# Side-chain replacements in a nanobody designed against a response regulatory domain

The target is a response regulatory domain-containing protein from Desulfovibrionaceae.

Target sequence: MDILIVTSRPEHWAPVLPVMEGRGASVRQAGSLEQGMELVRQQAPALAVLDLGLEPEELRKAVIDILMVNAMIHTAAVSPMTAAEFHDKMEGLGMLMSLPVDFSVQDVEKMMTALEGLAG

Starting nanobody: QVQLQESGGGLVQAGGSLRLSCAASAALSRNNIMGWYRQAPGKERAAAAAALSTGLTNAADSVKGRFTISRDNAKNTVYLQMNSLKPEDTAVYYCAARDLTPSNRPYWGQGTQVTVSS

The two are predicted to dock like this:
């Protein structure tokens, strides 16, 4: 399962990469939205995770841009918003979930489980 | 549950036009996306065009200006108008759809062959 992580802080992802890979993920990383979109166009991932500190309107645009390249891509985002606030602000985009800024291994495992549930 | 049925494929000479249609067997969620994907011989399936239920559309750079996607939400149908066809456009064209509220697995059509002769 191909997962793209678009992050300005790759060191925060390093501890969870083995967990994701152990669950069958093939992980690519991008350091900017521009680089992330290029990788999306080259090969559509099953999931794109956005960890760039984007404001809600910027995040909505980024998710729409991804869907317009390939609607089959699922999306998730790292966000300081509460789950309720995230749901309200990001409504209608089909996003899988949000992750807290200081996400744990357990948060990433929940994300993987949710993604796997869409595979069946 | 939702089934997608493509129609409109066939054989056409280079420079010609075709119009593909894809009807969904049931209404999709209020927020959804429908699109066209194509797979040329020996290549991977690639997105050609997409239309959000809100009316926003996009086409891949390789077909931009020649292909136009549109949709009729009342009929649960999406269309692909293909103009100025080239032999490189020869592929199986698939309709696909995805509910976004809540998010779900995509629905795929069976595909329709488009063949562009030189």
């Amino acid at each position: 399962m191909d997962i793209l992580i678009v992050t300005s802080r790759p060191e925060h992802w390093a501890p969870v990469l083995p967990v994701m890979e152990g669950r069958g993920a093939s992980v690519r990383q991008a350091g900017s939205l521009e680089q992330g979109m290029e990788l999306v166009r080259q090969q559509a991932p099953a999931l794109a995770v956005l960890d760039l500190g984007l404001e809600p309107e910027e995040l909505r645009k980024a998710v729409i841009d991804i869907l317009m390249v390939n609607a089959m891509i699922h999306t998730a985002a790292v966000s300081p918003m509460t789950a309720a606030e995230f749901h309200d602000k990001m409504e209608g985009l089909g996003m899988l979930m949000s992750l807290p800024v200081d996400f744990s291994v357990q948060d990433v495992e929940k994300m993987m489980t949710a993604l796997e549930g869409l595979a069946g | 549950q939702v089934q997608l049925q493509e129609s409109g494929g066939g054989l056409v000479q280079a420079g010609g036009s075709l119009r593909l249609s894809c009807a969904a067997s049931a209404a999709l969620s209020r927020n959804n996306i429908m699109g066209w994907y194509r797979q040329a011989p020996g290549k991977e399936r690639a997105a050609a065009a997409a239309a959000l239920s809100t009316g926003l559309t996009n086409a891949a750079d390789s077909v931009k200006g020649r292909f136009t996607i549109s949709r009729d939400n009342a009929k649960n149908t999406v269309y692909l108008q293909m103009n100025s066809l080239k032999p490189e456009d020869t592929a199986v064209y698939y309709c696909a759809a995805r509910d976004l509220t809540p998010s779900n697995r995509p629905y795929w059509g069976q595909g329709t062959q488009v063949t562009v002769s030189s």

The site comprises helix residues Leu67 and Met68, the loop from Asn70 to Ile73, strand residue His74 and a second loop from Gly92 to Gly94. The nanobody approaches it with all three complementarity-determining regions (CDRs) and part of its framework. Numbering is sequential along each chain and follows no antibody scheme. All structures and binding effects described here are computed rather than measured.

## 1. L52M/S103T

In the starting nanobody, Leu52 of CDR2 packs against target Met68, while Ser103 of CDR3 rests on target Gly94 and hydrogen-bonds to its backbone. With L52M/S103T, the nanobody is predicted to bind better, and this variant becomes the current lead.

Met52 retains the Met68 contact, whereas Thr103 has no stable partner. Flexible methionine may fit the helix better than branched leucine, but the two effects are not separated.

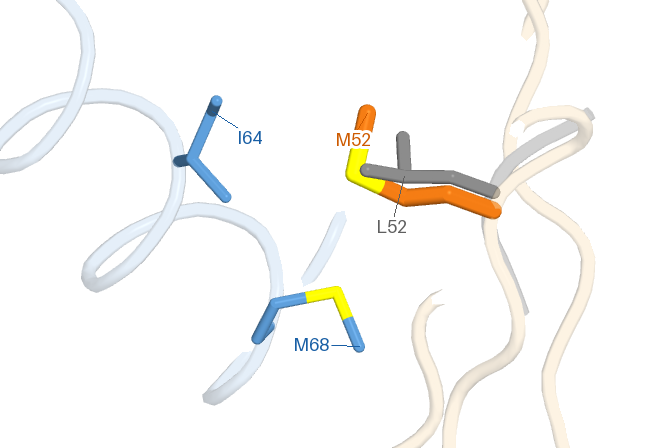
L52M beside target Ile64 and Met68, with the old side chain in gray, the new one in orange and target residues in blue. The close-ups each come from a single predicted structure, whose polar contacts are dashed; some don't hold up in repeat predictions, and the text doesn't count them.

## 2. N58D/L100F

Asn58 of CDR2 touches target Met68 and hydrogen-bonds to its backbone. Leu100 of CDR3 lies against target Leu67 and Leu93 and forms a backbone-to-backbone hydrogen bond with Gly94. Predicted affinity worsens, and the current lead stands.

Both positions keep their packing but lose their hydrogen bonds, although binder Arg30 gains a salt bridge to target Glu91. The phenyl ring may be too bulky to let the two backbones pair.

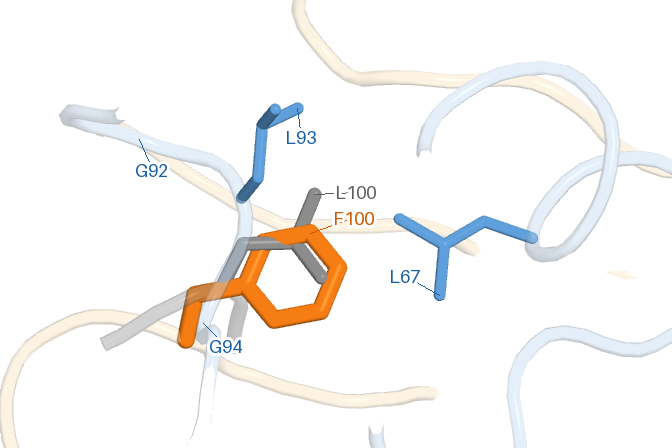
L100F near target Leu67, Gly92, Leu93 and Gly94.

## 3. A96H/L100Y

Ala96 of CDR3 only grazes target Met72, and Leu100 contacts target Leu67, Leu93 and Gly94. Under A96H/L100Y, the interface is expected to become much weaker, so neither replacement is kept.

The complex cannot be modelled with confidence, leaving no reliable contacts to interpret. Crowding by either larger side chain is one possibility.

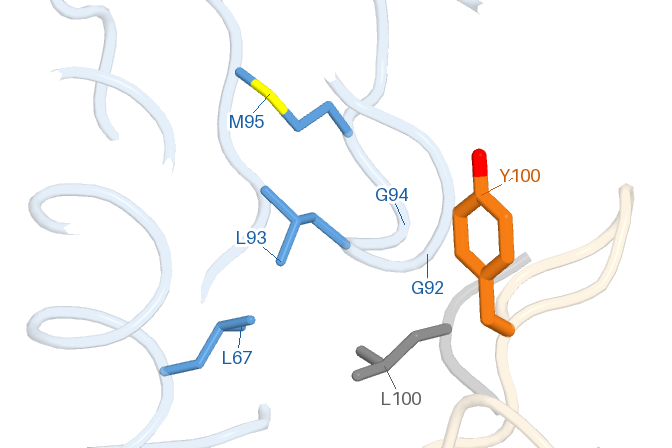
L100Y near target Leu67 and Gly92 to Met95, with the variant superposed on the earlier design's pose.

## 4. N58L/L100F

This variant replaces Asn58, which bonds to target Met68, and Leu100, which spans target Leu67 and the Gly94 loop. Here the pair sharply lowers predicted binding and is discarded.

Leu58 only packs against Met68. Phe100 touches target Gly92, Leu93 and Gly94 but loses Leu67 and the backbone bond. Variant 2 differs only at position 58 and suffers less, suggesting that a polar residue suits that position better.

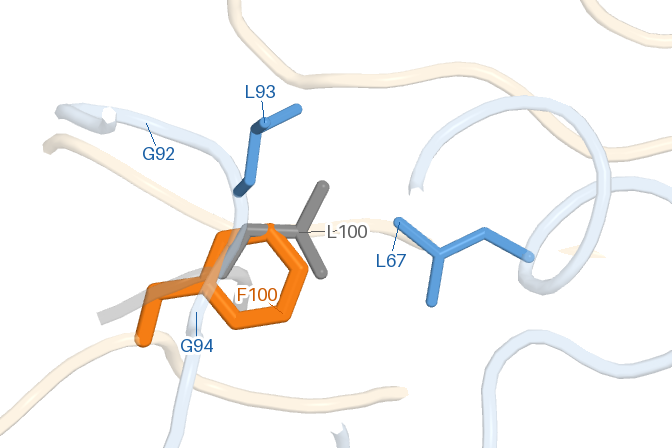
L100F with target Leu67 and the loop residues Gly92 to Gly94.

## 5. N58Y/R98I

Asn58 bonds to the backbone of target Met68, and Arg98 of CDR3 to that of target Ala71, Ile73 and Gly94. With N58Y/R98I, the nanobody is predicted to bind far worse, and the current lead is retained.

Tyr58 and Ile98 merely touch Met68 and Ala71, respectively. Arginine can donate hydrogen bonds to several backbone carbonyls at once, which isoleucine cannot. Losing this link between the two target loops probably matters, although Tyr58 may contribute.

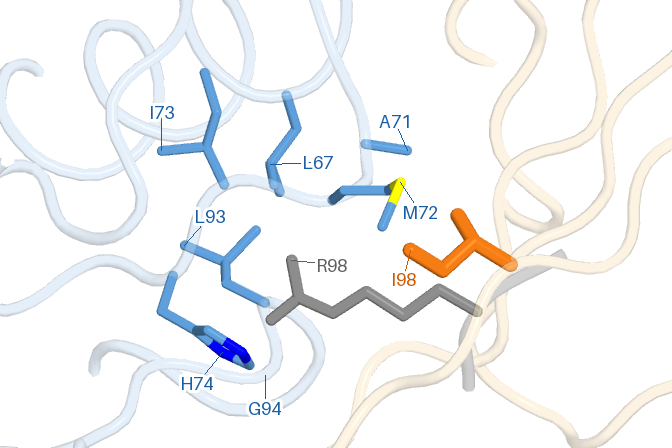
R98I among target Leu67, Ala71 to His74, Leu93 and Gly94.

## 6. I33V

Ile33 of CDR1 packs against target Leu67 and Ala71. Computed affinity worsens with I33V, and isoleucine stays.

Valine, shorter by one carbon, still touches Ala71 but no longer reaches Leu67. This single replacement suggests that the hydrophobic patch needs the full reach of isoleucine.

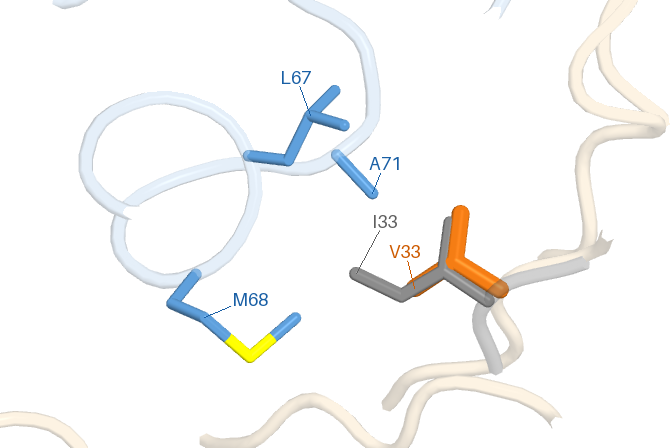
I33V facing target Leu67, Met68 and Ala71.

## 7. N58E

Asn58, which both touches and hydrogen-bonds to target Met68, is now replaced alone. Under N58E, the modelled interface becomes neither appreciably stronger nor weaker, and the current lead is unchanged.

Glu58 keeps the packing without the bond. That bond therefore appears dispensable, at least with glutamate present, and is unlikely by itself to explain the earlier losses.

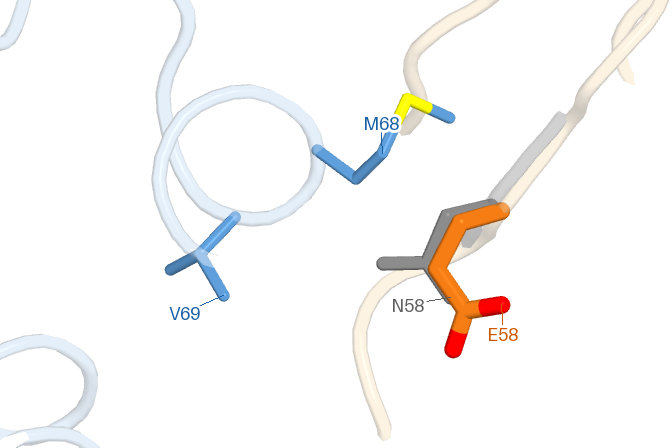
N58E next to target Met68 and Val69.

## 8. N31Q/R105G

Asn31 of CDR1 rests on target Gly92, and Arg105 of CDR3 hydrogen-bonds to the backbone of target Gly117. Here N31Q/R105G greatly lowers predicted binding and is not carried forward.

Gln31 still touches Gly92, while Gly105 makes no lasting contact. Glycine removes a peripheral bond and may loosen CDR3, though an effect of Gln31 cannot be excluded.

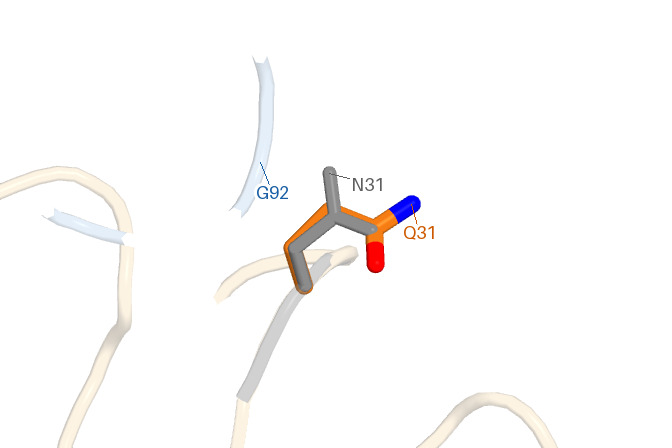
N31Q beside target Gly92.

## 9. N31P/P106S

Asn31 contacts target Gly92, and Pro106 of CDR3 lies against target Met72. With N31P/P106S, the nanobody is predicted to bind better, making this variant the current lead.

Both new residues keep the same partners. In addition, binder Arg98 now packs against Met72, and binder Asn104 against target His74. Proline may stiffen CDR1 while serine lets CDR3 settle closer, but neither can be credited alone.

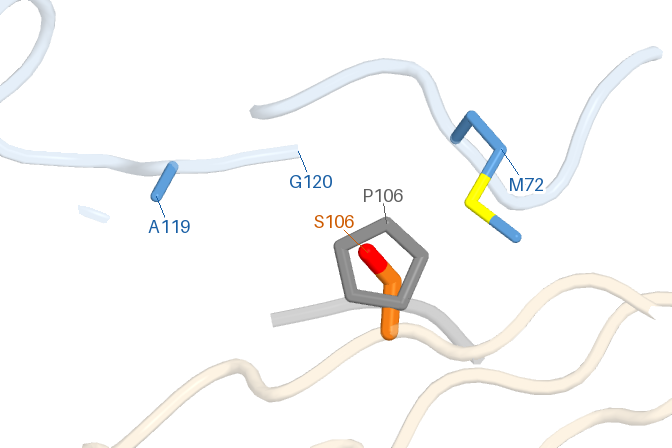
P106S near target Met72, Ala119 and Gly120.

## 10. P31M/P102Y

Pro31 sits against target Gly92, whereas Pro102 of CDR3 has no consistent target contact. Predicted affinity worsens greatly, and both prolines are retained.

Neither new side chain engages the target. Binder Tyr37, Arg98 and Asn104 also lose their packing against target Asn70, Met72 and His74, respectively. Such dispersed losses suggest that one or both prolines help shape the binding loops.

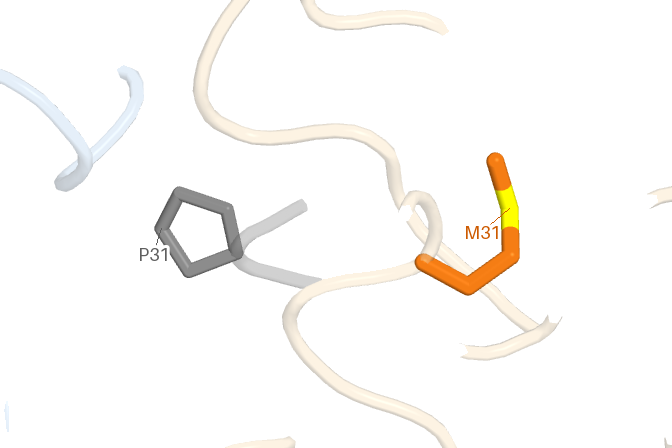
P31M with the previous binder superposed on the new pose and no target residue close enough to draw.

## 11. S53D

Ser53 of CDR2 makes no steady contact with the target. Under S53D, the interface is expected to become stronger, and this variant becomes the current lead.

Asp53 likewise has no target partner. Elsewhere, binder Ile33 gains packing against target Met68 and binder Arg98 against target Ala71, while Arg98 and Asn104 lose contact with target His74. The contacts do not clearly explain the gain, which may arise indirectly through loop shape or charge.

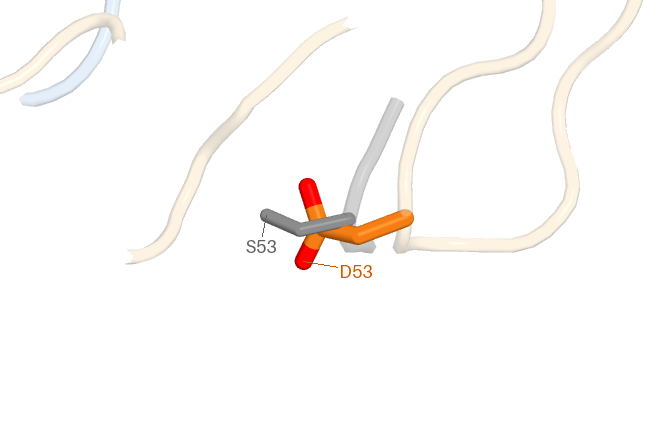
S53D, with no target residue near enough to be shown.

## 12. A51E/L100N

Ala51 of CDR2 just brushes target Met68, while Leu100 packs against target Leu67, Leu93 and Gly94 and bonds to the Gly94 backbone. Here A51E/L100N sharply lowers predicted binding, and the current lead stands.

No dependable model of the complex emerges. Either a charge near Met68 or a polar amide between two target leucines could be responsible.

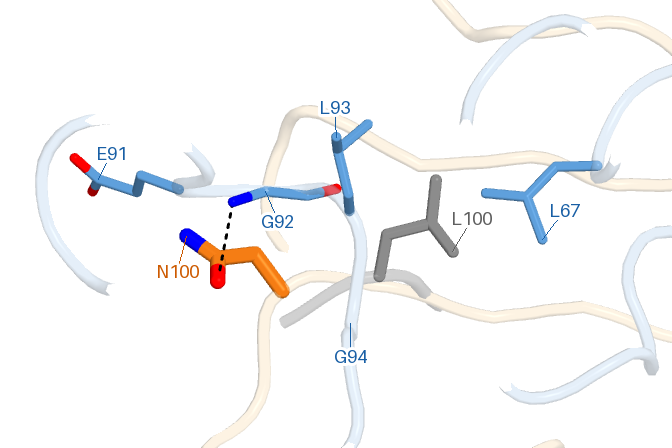
L100N near target Leu67 and Glu91 to Gly94.

## 13. M52W

Met52 packs against target Met68. With M52W, the nanobody is predicted to bind worse, so methionine remains.

Trp52 reaches both Leu67 and Met68, but binder Ile33 loses these same partners and binder Tyr37 loses its hydrogen bond to target Asn70. The large indole appears to gain contact by displacing a well-fitted neighbor.

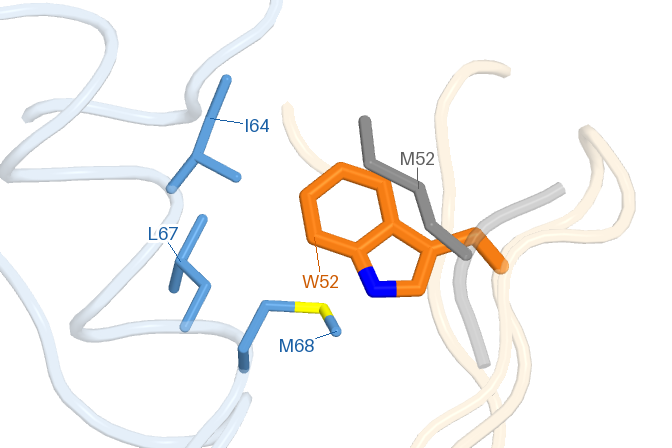
M52W against target Ile64, Leu67 and Met68.

## 14. M52L/S106P

Met52 and Ser106, which touch target Met68 and Met72 respectively, revert to their starting identities. Computed affinity worsens markedly, and the reversions are dropped.

Leu52 and Pro106 keep those partners, but binder Arg98 no longer packs against Met72. That contact first appeared in variant 9, consistent with serine helping to position CDR3, although Leu52 may share responsibility.

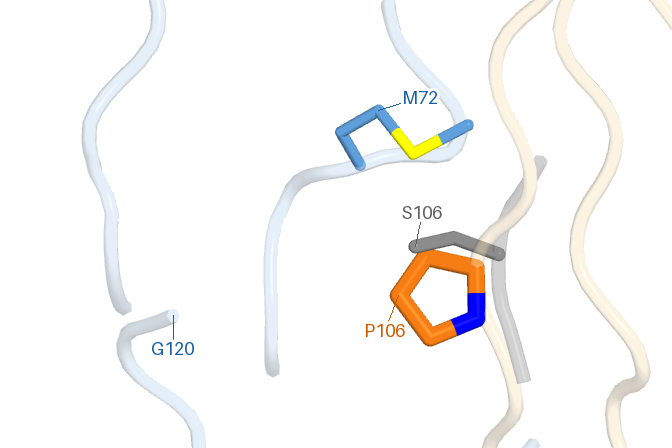
S106P near target Met72 and Gly120.

## 15. P31L/I33L

In CDR1, Pro31 touches target Gly92, and Ile33 touches target Leu67, Met68 and Ala71. Under P31L/I33L, the modelled interface becomes much weaker, and the current lead is kept.

The leucines preserve all these contacts, though binder Arg98 loses its packing against target Met72. So small a change does not account for the drop; loop rigidity or side-chain branching may matter.

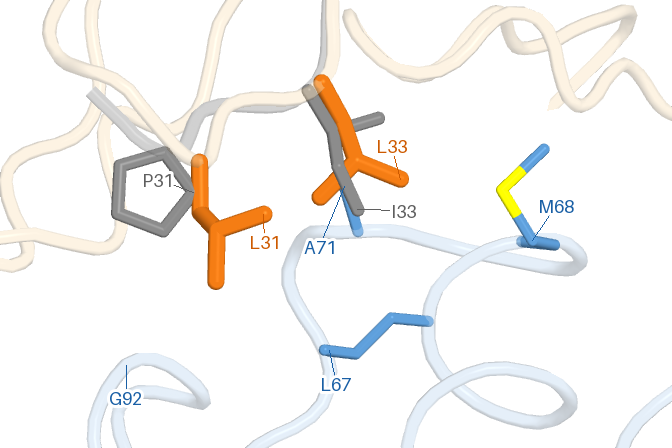
P31L and I33L with target Leu67, Met68, Ala71 and Gly92.

## 16. L100I/R105L

Leu100 contacts target Leu67 and Leu93 and pairs with the Gly94 backbone, while Arg105 now only skims target Gly120. Here L100I/R105L greatly lowers predicted binding, and neither replacement is adopted.

Ile100 touches only Gly94, without the backbone bond, and Leu105 has no stable partner. Binder Tyr37 also loses its bond to target Asn70, and binder Leu56 its contact with target Met68. Branching next to the backbone may prevent isoleucine from seating as leucine does, although Leu105 could contribute.

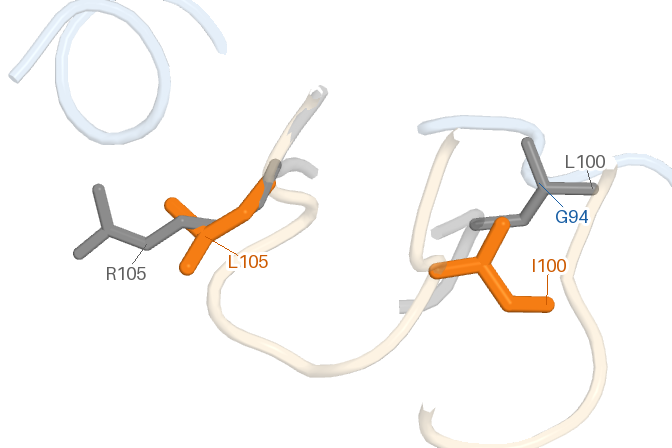
L100I and R105L with target Gly94, the previous binder being superposed on the new pose.

## Final design and target preferences

The best design overall is variant 11, carrying N31P/L52M/S53D/S103T/P106S. It is predicted to bind far better than the starting nanobody, and its interface is modelled with confidence.

Final nanobody: QVQLQESGGGLVQAGGSLRLSCAASAALSRPNIMGWYRQAPGKERAAAAAAMDTGLTNAADSVKGRFTISRDNAKNTVYLQMNSLKPEDTAVYYCAARDLTPTNRSYWGQGTQVTVSS

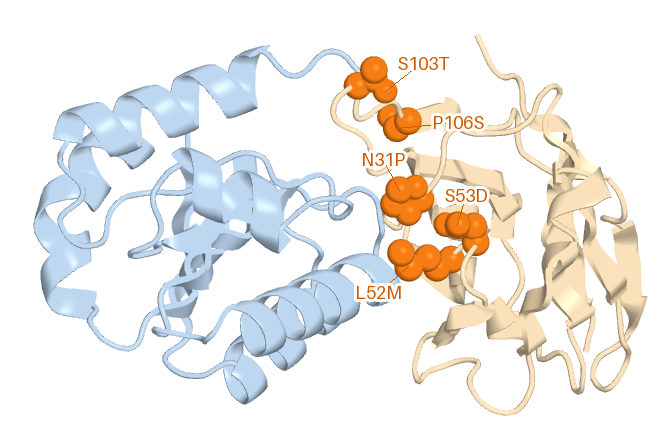
The final complex, with the target in pale blue, the binder in pale orange and side chains that differ from the start as orange spheres.

The predictions favor closely fitted, nonaromatic hydrophobic side chains over target Leu67, Met68, Ala71 and Leu93, supplied by binder Ile33, Met52 and Leu100 with support from Ala50 and Leu56. They also favor hydrogen bonds to the target's loop backbone: Arg98 bridges Ala71, Ile73 and Gly94, while Leu100 and Asn104 bond to Gly94. In the framework, Tyr37 bonds to target Asn70 and Ala71, and Trp108 joins CDR3 residue Ser106 against target Met72.

Around this core, the models favor a polar residue at binder position 58, either asparagine or glutamate, and aspartate at 53. Pro31 and Ser106 are favored as a pair. The predictions argue against shortening Ile33 or placing tryptophan at 52. Every variant replacing Arg98, Leu100 or Arg105 is also predicted to bind worse, although each carries a second replacement that may share the cost.